Mutations in a minibinder modelled against RuvC

The binder covered a surface of the crossover junction endodeoxyribonuclease RuvC from Katanobacteria formed by helices and adjoining strand and loop segments, where hydrophobic side chains lay among charged ones. All structures were models, and their effects on binding were computed rather than measured.

Target sequence: MILFGVDPGTATTGYGVVSADSDGLMTSIDYGQIKTSKDLLMTERLWRIYNSTKVLVQKHKPDVMIVEQIFFNTNTKTAITVGQSRGIILLVAGEHKIPVFEYTALQAKMVLTGYGRSEKEVVRAKVAEFLNIKTTIKPIDASDALAIAICHGIKVLSKS

Starting binder, 64 residues: DLDAEARRIIREIPPNRDLGDRFEVLLLYNKFRRSSDERERRKLVREAARRLERARRRERRRRQ

Predicted structure:
Amino acid sequence: MILFGVDPGTATTGYGVVSADSDGLMTSIDYGQIKTSKDLLMTERLWRIYNSTKVLVQKHKPDVMIVEQIFFNTNTKTAITVGQSRGIILLVAGEHKIPVFEYTALQAKMVLTGYGRSEKEVVRAKVAEFLNIKTTIKPIDASDALAIAICHGIKVLSKS
Amino acid sequence: DLDAEARRIIREIPPNRDLGDRFEVLLLYNKFRRSSDERERRKLVREAARRLERARRRERRRRQ
């Protein structure tokens, strides 16, 4: 099973691709970020997010997409811009008929570390240990995307 | 056989709502699957079995 984790954003969108076998061995296939210049119009930035996400989906042919569920407790401008890029990512999933699942950063922190307010660096270390990644995961948004993919992989195996 | 025992441990983890116990056992299983050192493999399976028993005790307390 190929799991495609995505942490939506406009300037940066983190992604992670994880392979899981039927016994629960998980390996990192790919991870990174989609970056768009702040000098571009929003329409151009969203178009680039769409195309880059489409390329990743076509390359890896994931069985599921996992998207970070966001709870906004800050300004509405950030909520709108993240919502726009999130909508683009969901459109790619719909276009390719890929089922989508959602996890919060809190859920990922609880599962991987046992503590919902863990620092992102602690979560990143657990992701690297679990996937046997020998280098520092860069960027941190890619680690967040890998973390929610791991959570979904663990949940799916528990229902078998 | 260690491989059969490790797979049994994975299948027997009680369901729980936060998946944390499942993550910890799977972390040990992933290390086991990657190791070629038989002493390390035995140690990892023993630790995974201890984690399974701890998860079973936690589940029993929740039901009482």
């Amino acid at each position: 099973m190929i799991l495609f984790g995505v942490d939506p954003g406009t300037a940066t969108t983190g992604y992670g691709v994880v392979s899981a076998d039927s016994d629960g061995l998980m390996t990192s296939i790919d991870y990174g970020q989609i970056k768009t210049s702040k000098d571009l119009l929003m329409t151009e930035r969203l178009w680039r997010i769409y195309n880059s996400t489409k390329v990743l989906v076509q390359k890896h042919k994931p069985d599921v997409m996992i998207v970070e569920q966001i709870f906004f407790n800050t300004n509405t401008k950030t909520a709108i811009t993240v919502g726009q890029s999130r909508g683009i990512i969901l459109l790619v999933a719909g276009e390719h008929k890929i089922p989508v699942f959602e996890y919060t950063a809190l859920q990922a922190k609880m599962v991987l570390t046992g503590y919902g307010r863990s620092e992102k660096e602690v979560v990143r270390a657990k992701v690297a240990e679990f996937l046997n990644i020998k280098t520092t995961i860069k960027p941190i948004d890619a680690s967040d995307a890998l973390a929610i993919a791991i959570c979904h992989g663990i949940k799916v195996l528990s229902k078998s | 056989d260690l491989d059969a025992e490790a797979r049994r441990i994975i299948r027997e983890i009680p369901p729980n709502r936060d998946l944390g116990d499942r993550f910890e056992v799977l972390l040990l299983y992933n290390k086991f699957r990657r190791s070629s050192d038989e002493r390390e493999r035995r140690k990892l399976v023993r630790e995974a079995a201890r984690r399974l028993e701890r998860a079973r005790r936690r589940e029993r307390r929740r039901r009482q």

The binder faced the target mainly with its second helix. Each trial mutated the current lead, initially the starting binder, and was compared with it.

The first trial, R22L, replaced a second-helix arginine that lay against target Ile154 and Ser158. Computed binding went up, and the mutation was kept. Leucine retained both contacts, while binder Leu26 gained target Leu157 and binder Leu19 lost target Val111. An uncharged, nonpolar side chain probably suited the surroundings of Ile154 better.

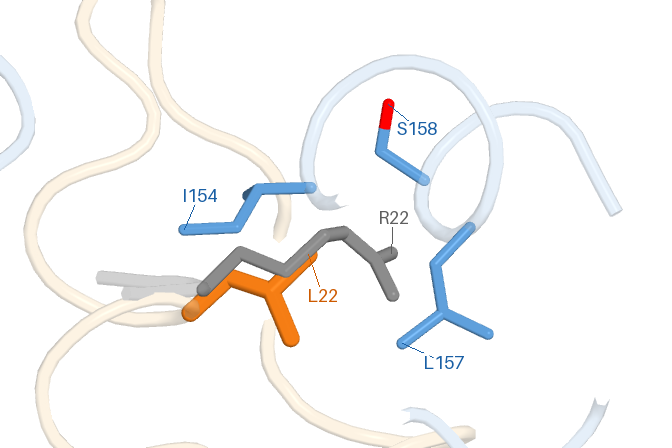
R22L near target Ile154, Leu157 and Ser158, with the old side chain gray, the new one orange and target residues blue. In every panel, a dashed line is a polar contact in that particular model; the text counts only contacts that most of the models share.

R34Y changed a second-helix arginine that hydrogen-bonded to the backbone of target Met26 and Phe130 and touched Asn132. The modelled interaction became much weaker, and the lead stood. Tyrosine kept only the Asn132 contact, and binder Asn30 traded its backbone bonds to target Gly24 and Met26 for one to Phe130. A rigid ring apparently could not replace arginine's flexible reach and multiple hydrogen-bond donors.

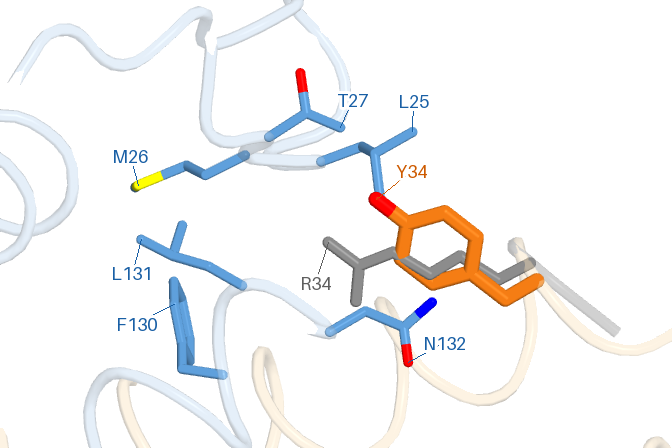
R34Y beside target Met26, Phe130 and Asn132.

P14A and G20H came together. Binder Pro14, in the first helix, had no steady target contact, and Gly20, in the second, grazed target Val111. The pair was predicted to be advantageous and joined the current lead. His20 hydrogen-bonded to the backbone of target Val111 and Gly114 and rested against Thr113 and Gly114, whereas Ala14 only brushed Leu157 and Ser158. Binder Leu19 regained target Val111 but lost Lys155. The histidine's bonds offered a plausible explanation, although neither mutation was tested alone.

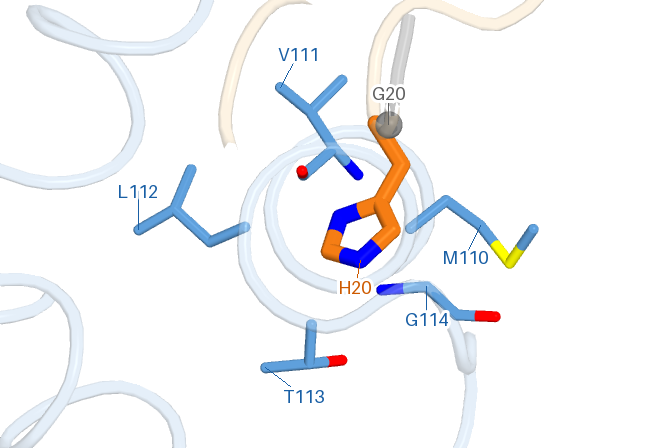
G20H beside target Val111, Thr113 and Gly114.

R7K altered a first-helix residue touching target Asp23. Computed binding was essentially unchanged, so the lead kept arginine. Lysine preserved the contact and formed a salt bridge with Asp23, which perhaps gained little over the carboxylate's interactions with water.

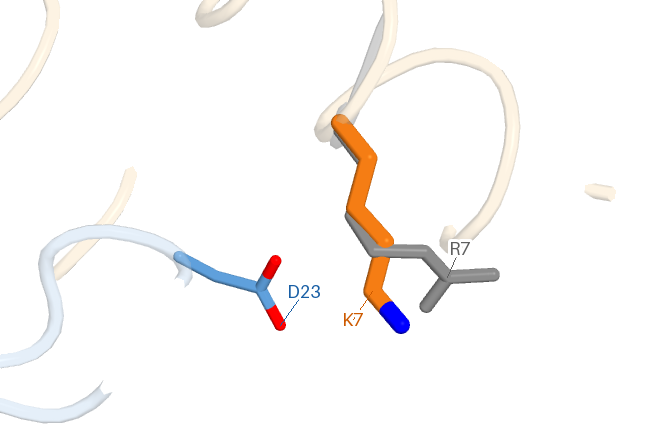
R7K beside target Asp23.

The next trial combined L19E, at a leucine touching target Val111 and Ile154, with R34H, at the arginine bonded to the target's Met26 and Phe130 backbone. The variant ranked lower and was dropped. Glu19 exchanged its hydrophobic contacts for a salt bridge with target Lys155, and His34 hydrogen-bonded to target Asn132 in place of the backbone. The new polar contacts seemingly failed to compensate, but the cost could not be assigned to either mutation.

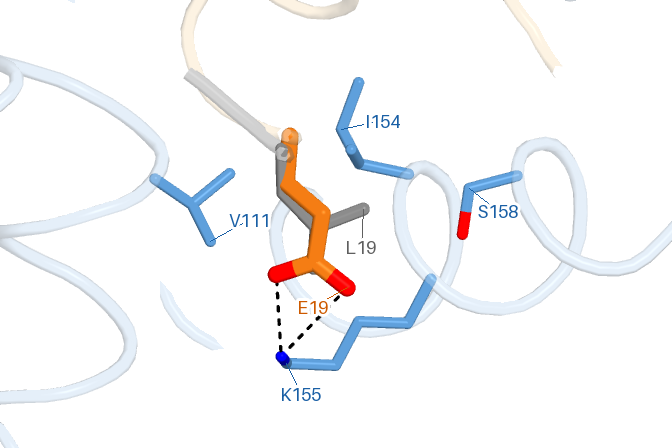
L19E near target Val111, Ile154 and Lys155.

L26V shortened a second-helix leucine nestled against target Gly24, Phe130, Ile154 and Leu157. It was predicted to be tolerated but was not adopted. Valine kept all but Leu157, which binder Ile10 and Leu22 now touched, possibly making up for the smaller side chain.

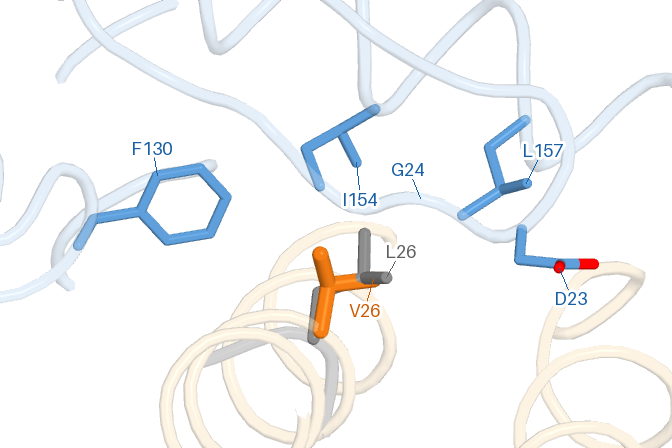
L26V among target Gly24, Phe130, Ile154 and Leu157.

L26E placed a carboxylate at the same largely nonpolar site. Computed binding went down, and leucine stayed. Glutamate touched the same target residues, but binder Asn30 lost its bonds to target Gly24 and Met26, gaining one to Phe130. Taken with the valine result, this suggested that burying a charge mattered more than a small change in size.

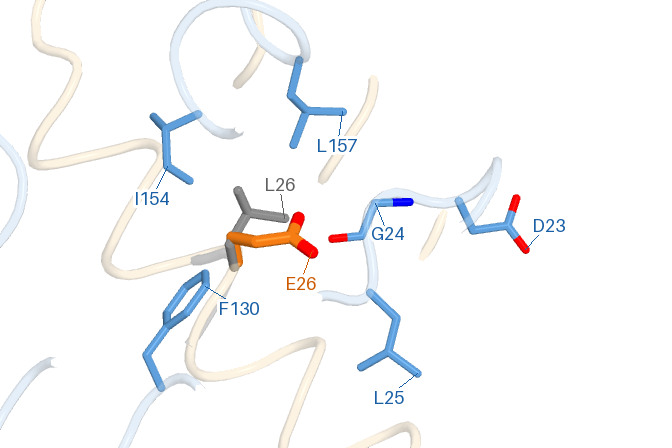
L26E among target Gly24, Phe130, Ile154 and Leu157.

D1S changed the binder's N-terminal loop residue, which had no steady target contact. The ranking held level and the lead was unchanged. Serine likewise stayed clear of the target.

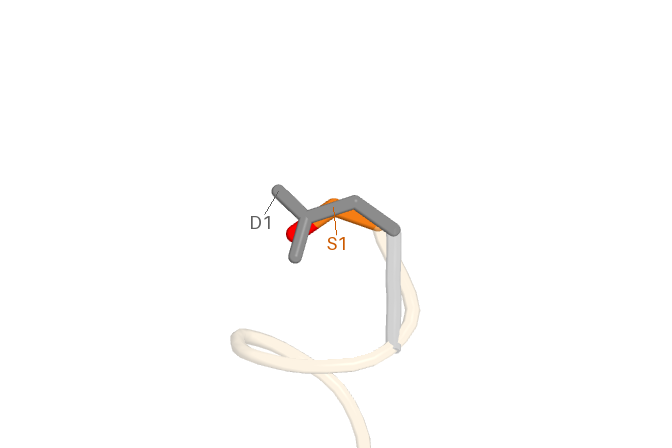
D1S, with no target residue close enough to be drawn.

N30Q lengthened a second-helix asparagine that hydrogen-bonded to the backbone of target Gly24 and Met26 and touched Leu25. The modelled interaction was about as strong as before, and asparagine was retained. Glutamine preserved these contacts and also reached target Phe130, suggesting that either amide could serve the backbone here.

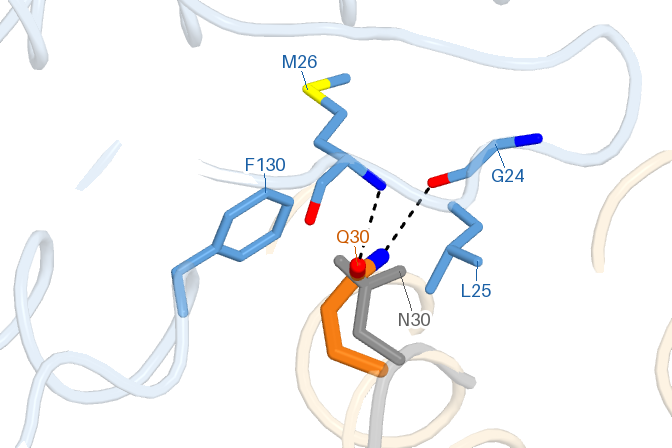
N30Q beside target Gly24, Leu25, Met26 and Phe130.

F23W was paired with R33M, both in the second helix. Binder Phe23 sat among target Val111, Leu112, Lys126, Phe130, Ile150 and Ile154, while Arg33 formed a salt bridge with target Asp21 and touched Leu25. Together they were predicted to be tolerated, without displacing the lead. Trp23 kept the pocket contacts and added a hydrogen bond to the Leu112 backbone, while Met33 held only Leu25. Binder Glu24 lost its salt bridge with target Lys126, and binder Arg7 gained one with target Asp23. The pocket seemed to have room for a larger ring, though gains and losses may have cancelled.

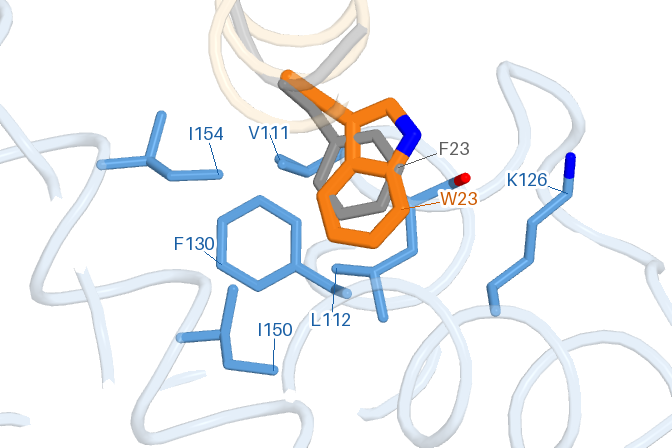
F23W among target Val111, Leu112, Lys126, Phe130, Ile150 and Ile154.

E24D shortened the binder glutamate that paired with target Lys126. Computed binding hardly moved, and the mutation was not carried forward. Aspartate made no steady target contact, implying that the salt bridge contributed little.

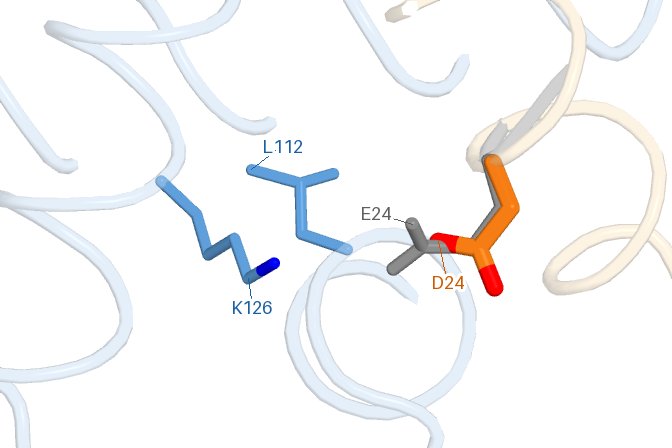
E24D near target Leu112 and Lys126.

Y29F removed the hydroxyl from a second-helix tyrosine lying against target Asp23 and Gly24. This was predicted to be damaging, so tyrosine remained. Phenylalanine touched only Asp23, binder Asn30 lost its bond to target Gly24, and binder Leu26 lost target Ile154. The hydroxyl may have helped seat the helix against this polar loop, but it had shown no hydrogen bond to the target, leaving the cause uncertain.

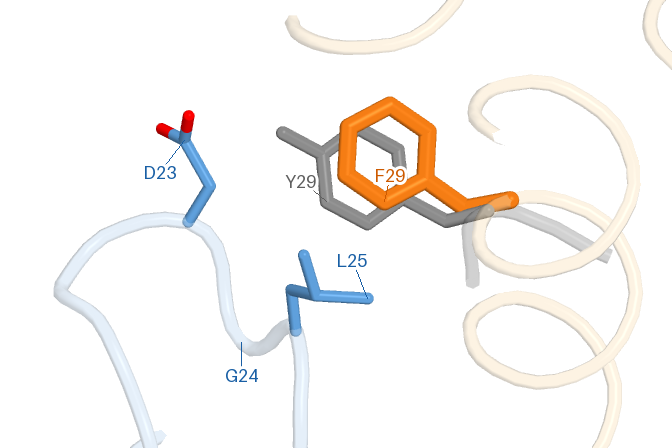
Y29F beside target Asp23, Gly24 and Leu25.

K31L replaced a second-helix lysine that touched target Glu129 and formed a salt bridge with it. The variant ranked alongside the current lead, which was kept. Leucine had no steady target contact, so this charge pair also appeared dispensable.

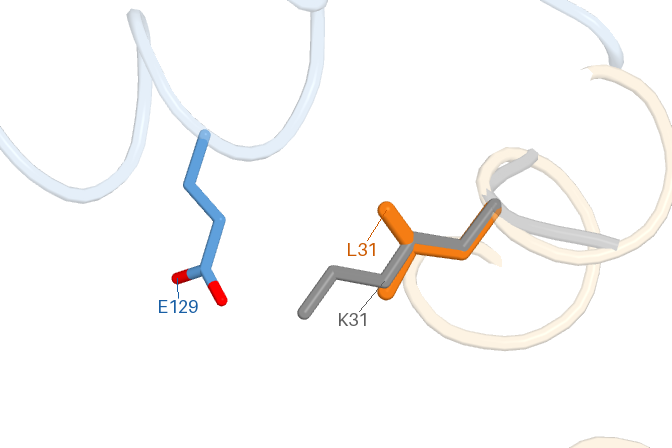
K31L near target Glu129.

R34Y was then tried on the lead that now carried Ala14 and His20, where Arg34 still bonded to the backbone of target Met26 and Phe130. The modelled interaction was weaker, and the mutation was set aside. Tyrosine again touched only target Asn132, and binder Asn30 lost its bond to target Gly24 while gaining one to Phe130. The recurrence supported a role for the arginine's backbone bonds.

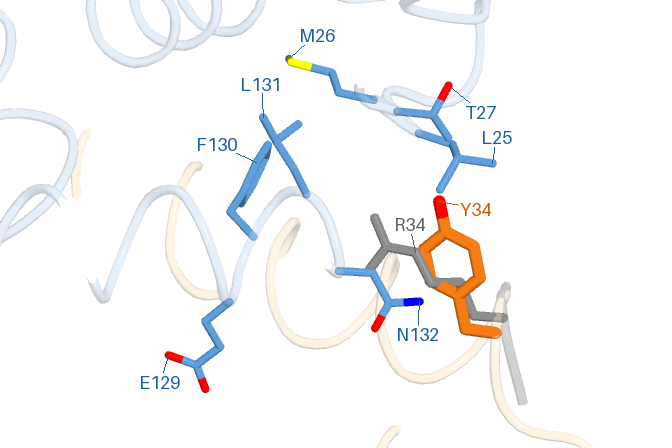
R34Y near target Met26, Glu129, Phe130 and Asn132.

F23P replaced the binder ring in the pocket around target Leu112, Phe130 and Ile150. Computed binding fell, and phenylalanine was retained. Proline reached only target Val111 and Ile154, and binder His20 lost its Val111 bond and Thr113 contact. Proline probably left the pocket underfilled and, lacking a backbone NH, may have distorted the helix.

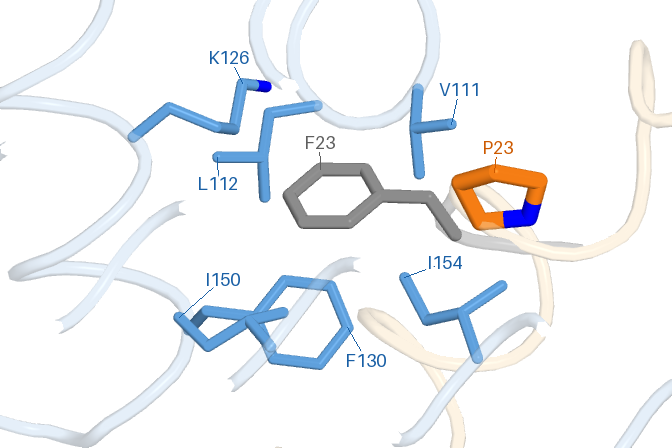
F23P among target Val111, Leu112, Phe130, Ile150 and Ile154.

P15I, at a binder loop proline that skimmed target Ser158, accompanied N30Y, at the asparagine bonded to target Gly24 and Met26. The combination ranked lower and was discarded. Ile15 had no steady target contact. Tyr30 kept the backbone bonds and added contacts with target Gly24 and Phe130, but binder Phe23 lost target Val111 and binder Leu26 lost target Gly24. Crowding by the ring or a change in the loop could have been responsible.

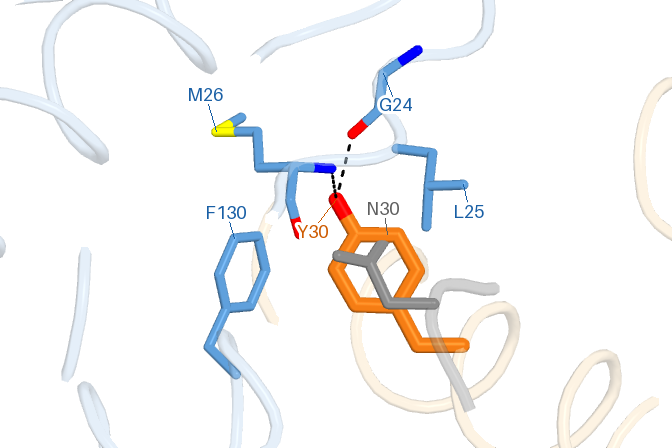
N30Y beside target Gly24, Leu25, Met26 and Phe130.

R7L and L19N changed the binder arginine touching target Asp23 and the leucine touching target Val111 and Ile154. The pair was predicted to be tolerated, and the lead stayed as it was. Leu7 still met Asp23, Asn19 only grazed its partners, and binder Ala14 settled against target Leu157. Neither a charge at position 7 nor close hydrophobic contact at position 19 appeared essential.

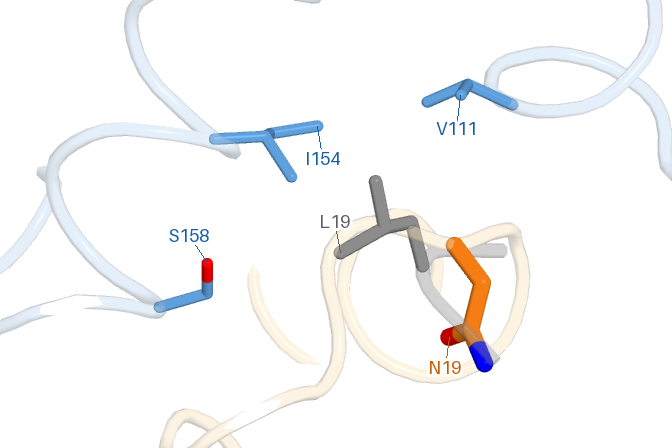
L19N near target Val111, Ile154 and Ser158.

H20N replaced the binder histidine that bonded to the backbone of target Val111 and Gly114 and touched Thr113. The modelled interaction was little changed, and histidine was kept. Asparagine retained the Val111 bond and a contact with Gly114, suggesting that a smaller polar side chain could suffice.

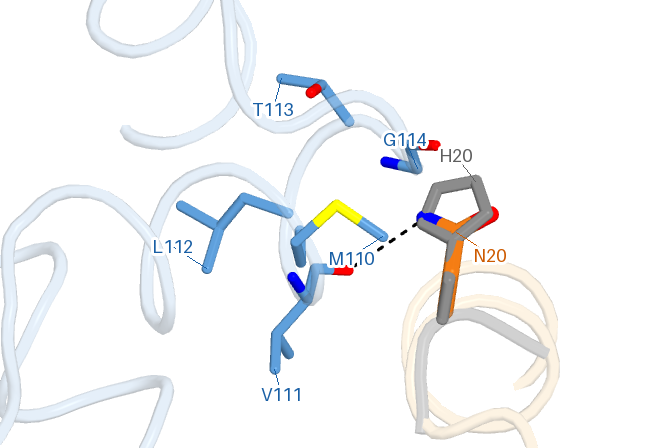
H20N beside target Val111, Thr113 and Gly114.

The best design overall carried P14A, G20H and R22L. It ranked far higher than the starting binder, and its interface was predicted with confidence.

Final binder: DLDAEARRIIREIAPNRDLHDLFEVLLLYNKFRRSSDERERRKLVREAARRLERARRRERRRRQ

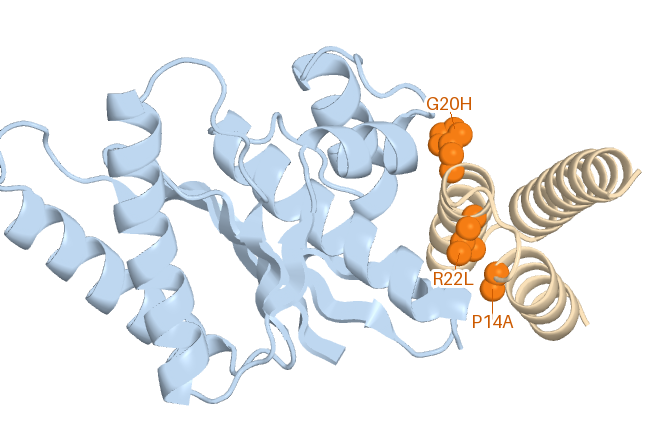
The final complex, with the target pale blue, the binder pale orange and side chains that differ from the start as orange spheres.

For this target, the predictions favored a helix with a nonpolar centre flanked by hydrogen bonds to the target backbone. The centre called for an aromatic ring at binder position 23, a hydrophobic residue such as leucine or valine at 26, and leucine over arginine at 22, together covering target Phe130, Ile150 and Ile154. On one flank, histidine or asparagine at binder position 20 reached the target's Val111 backbone. On the other, the models favored tyrosine at 29, an amide at 30 and arginine at 34, along target Asp23 to Met26 and Phe130. Salt bridges from binder positions 7, 24 and 31 made little computed difference. The predictions argued against proline at 23, glutamate at 26, phenylalanine at 29 and tyrosine at 34, and less conclusively against the combinations L19E with R34H and P15I with N30Y.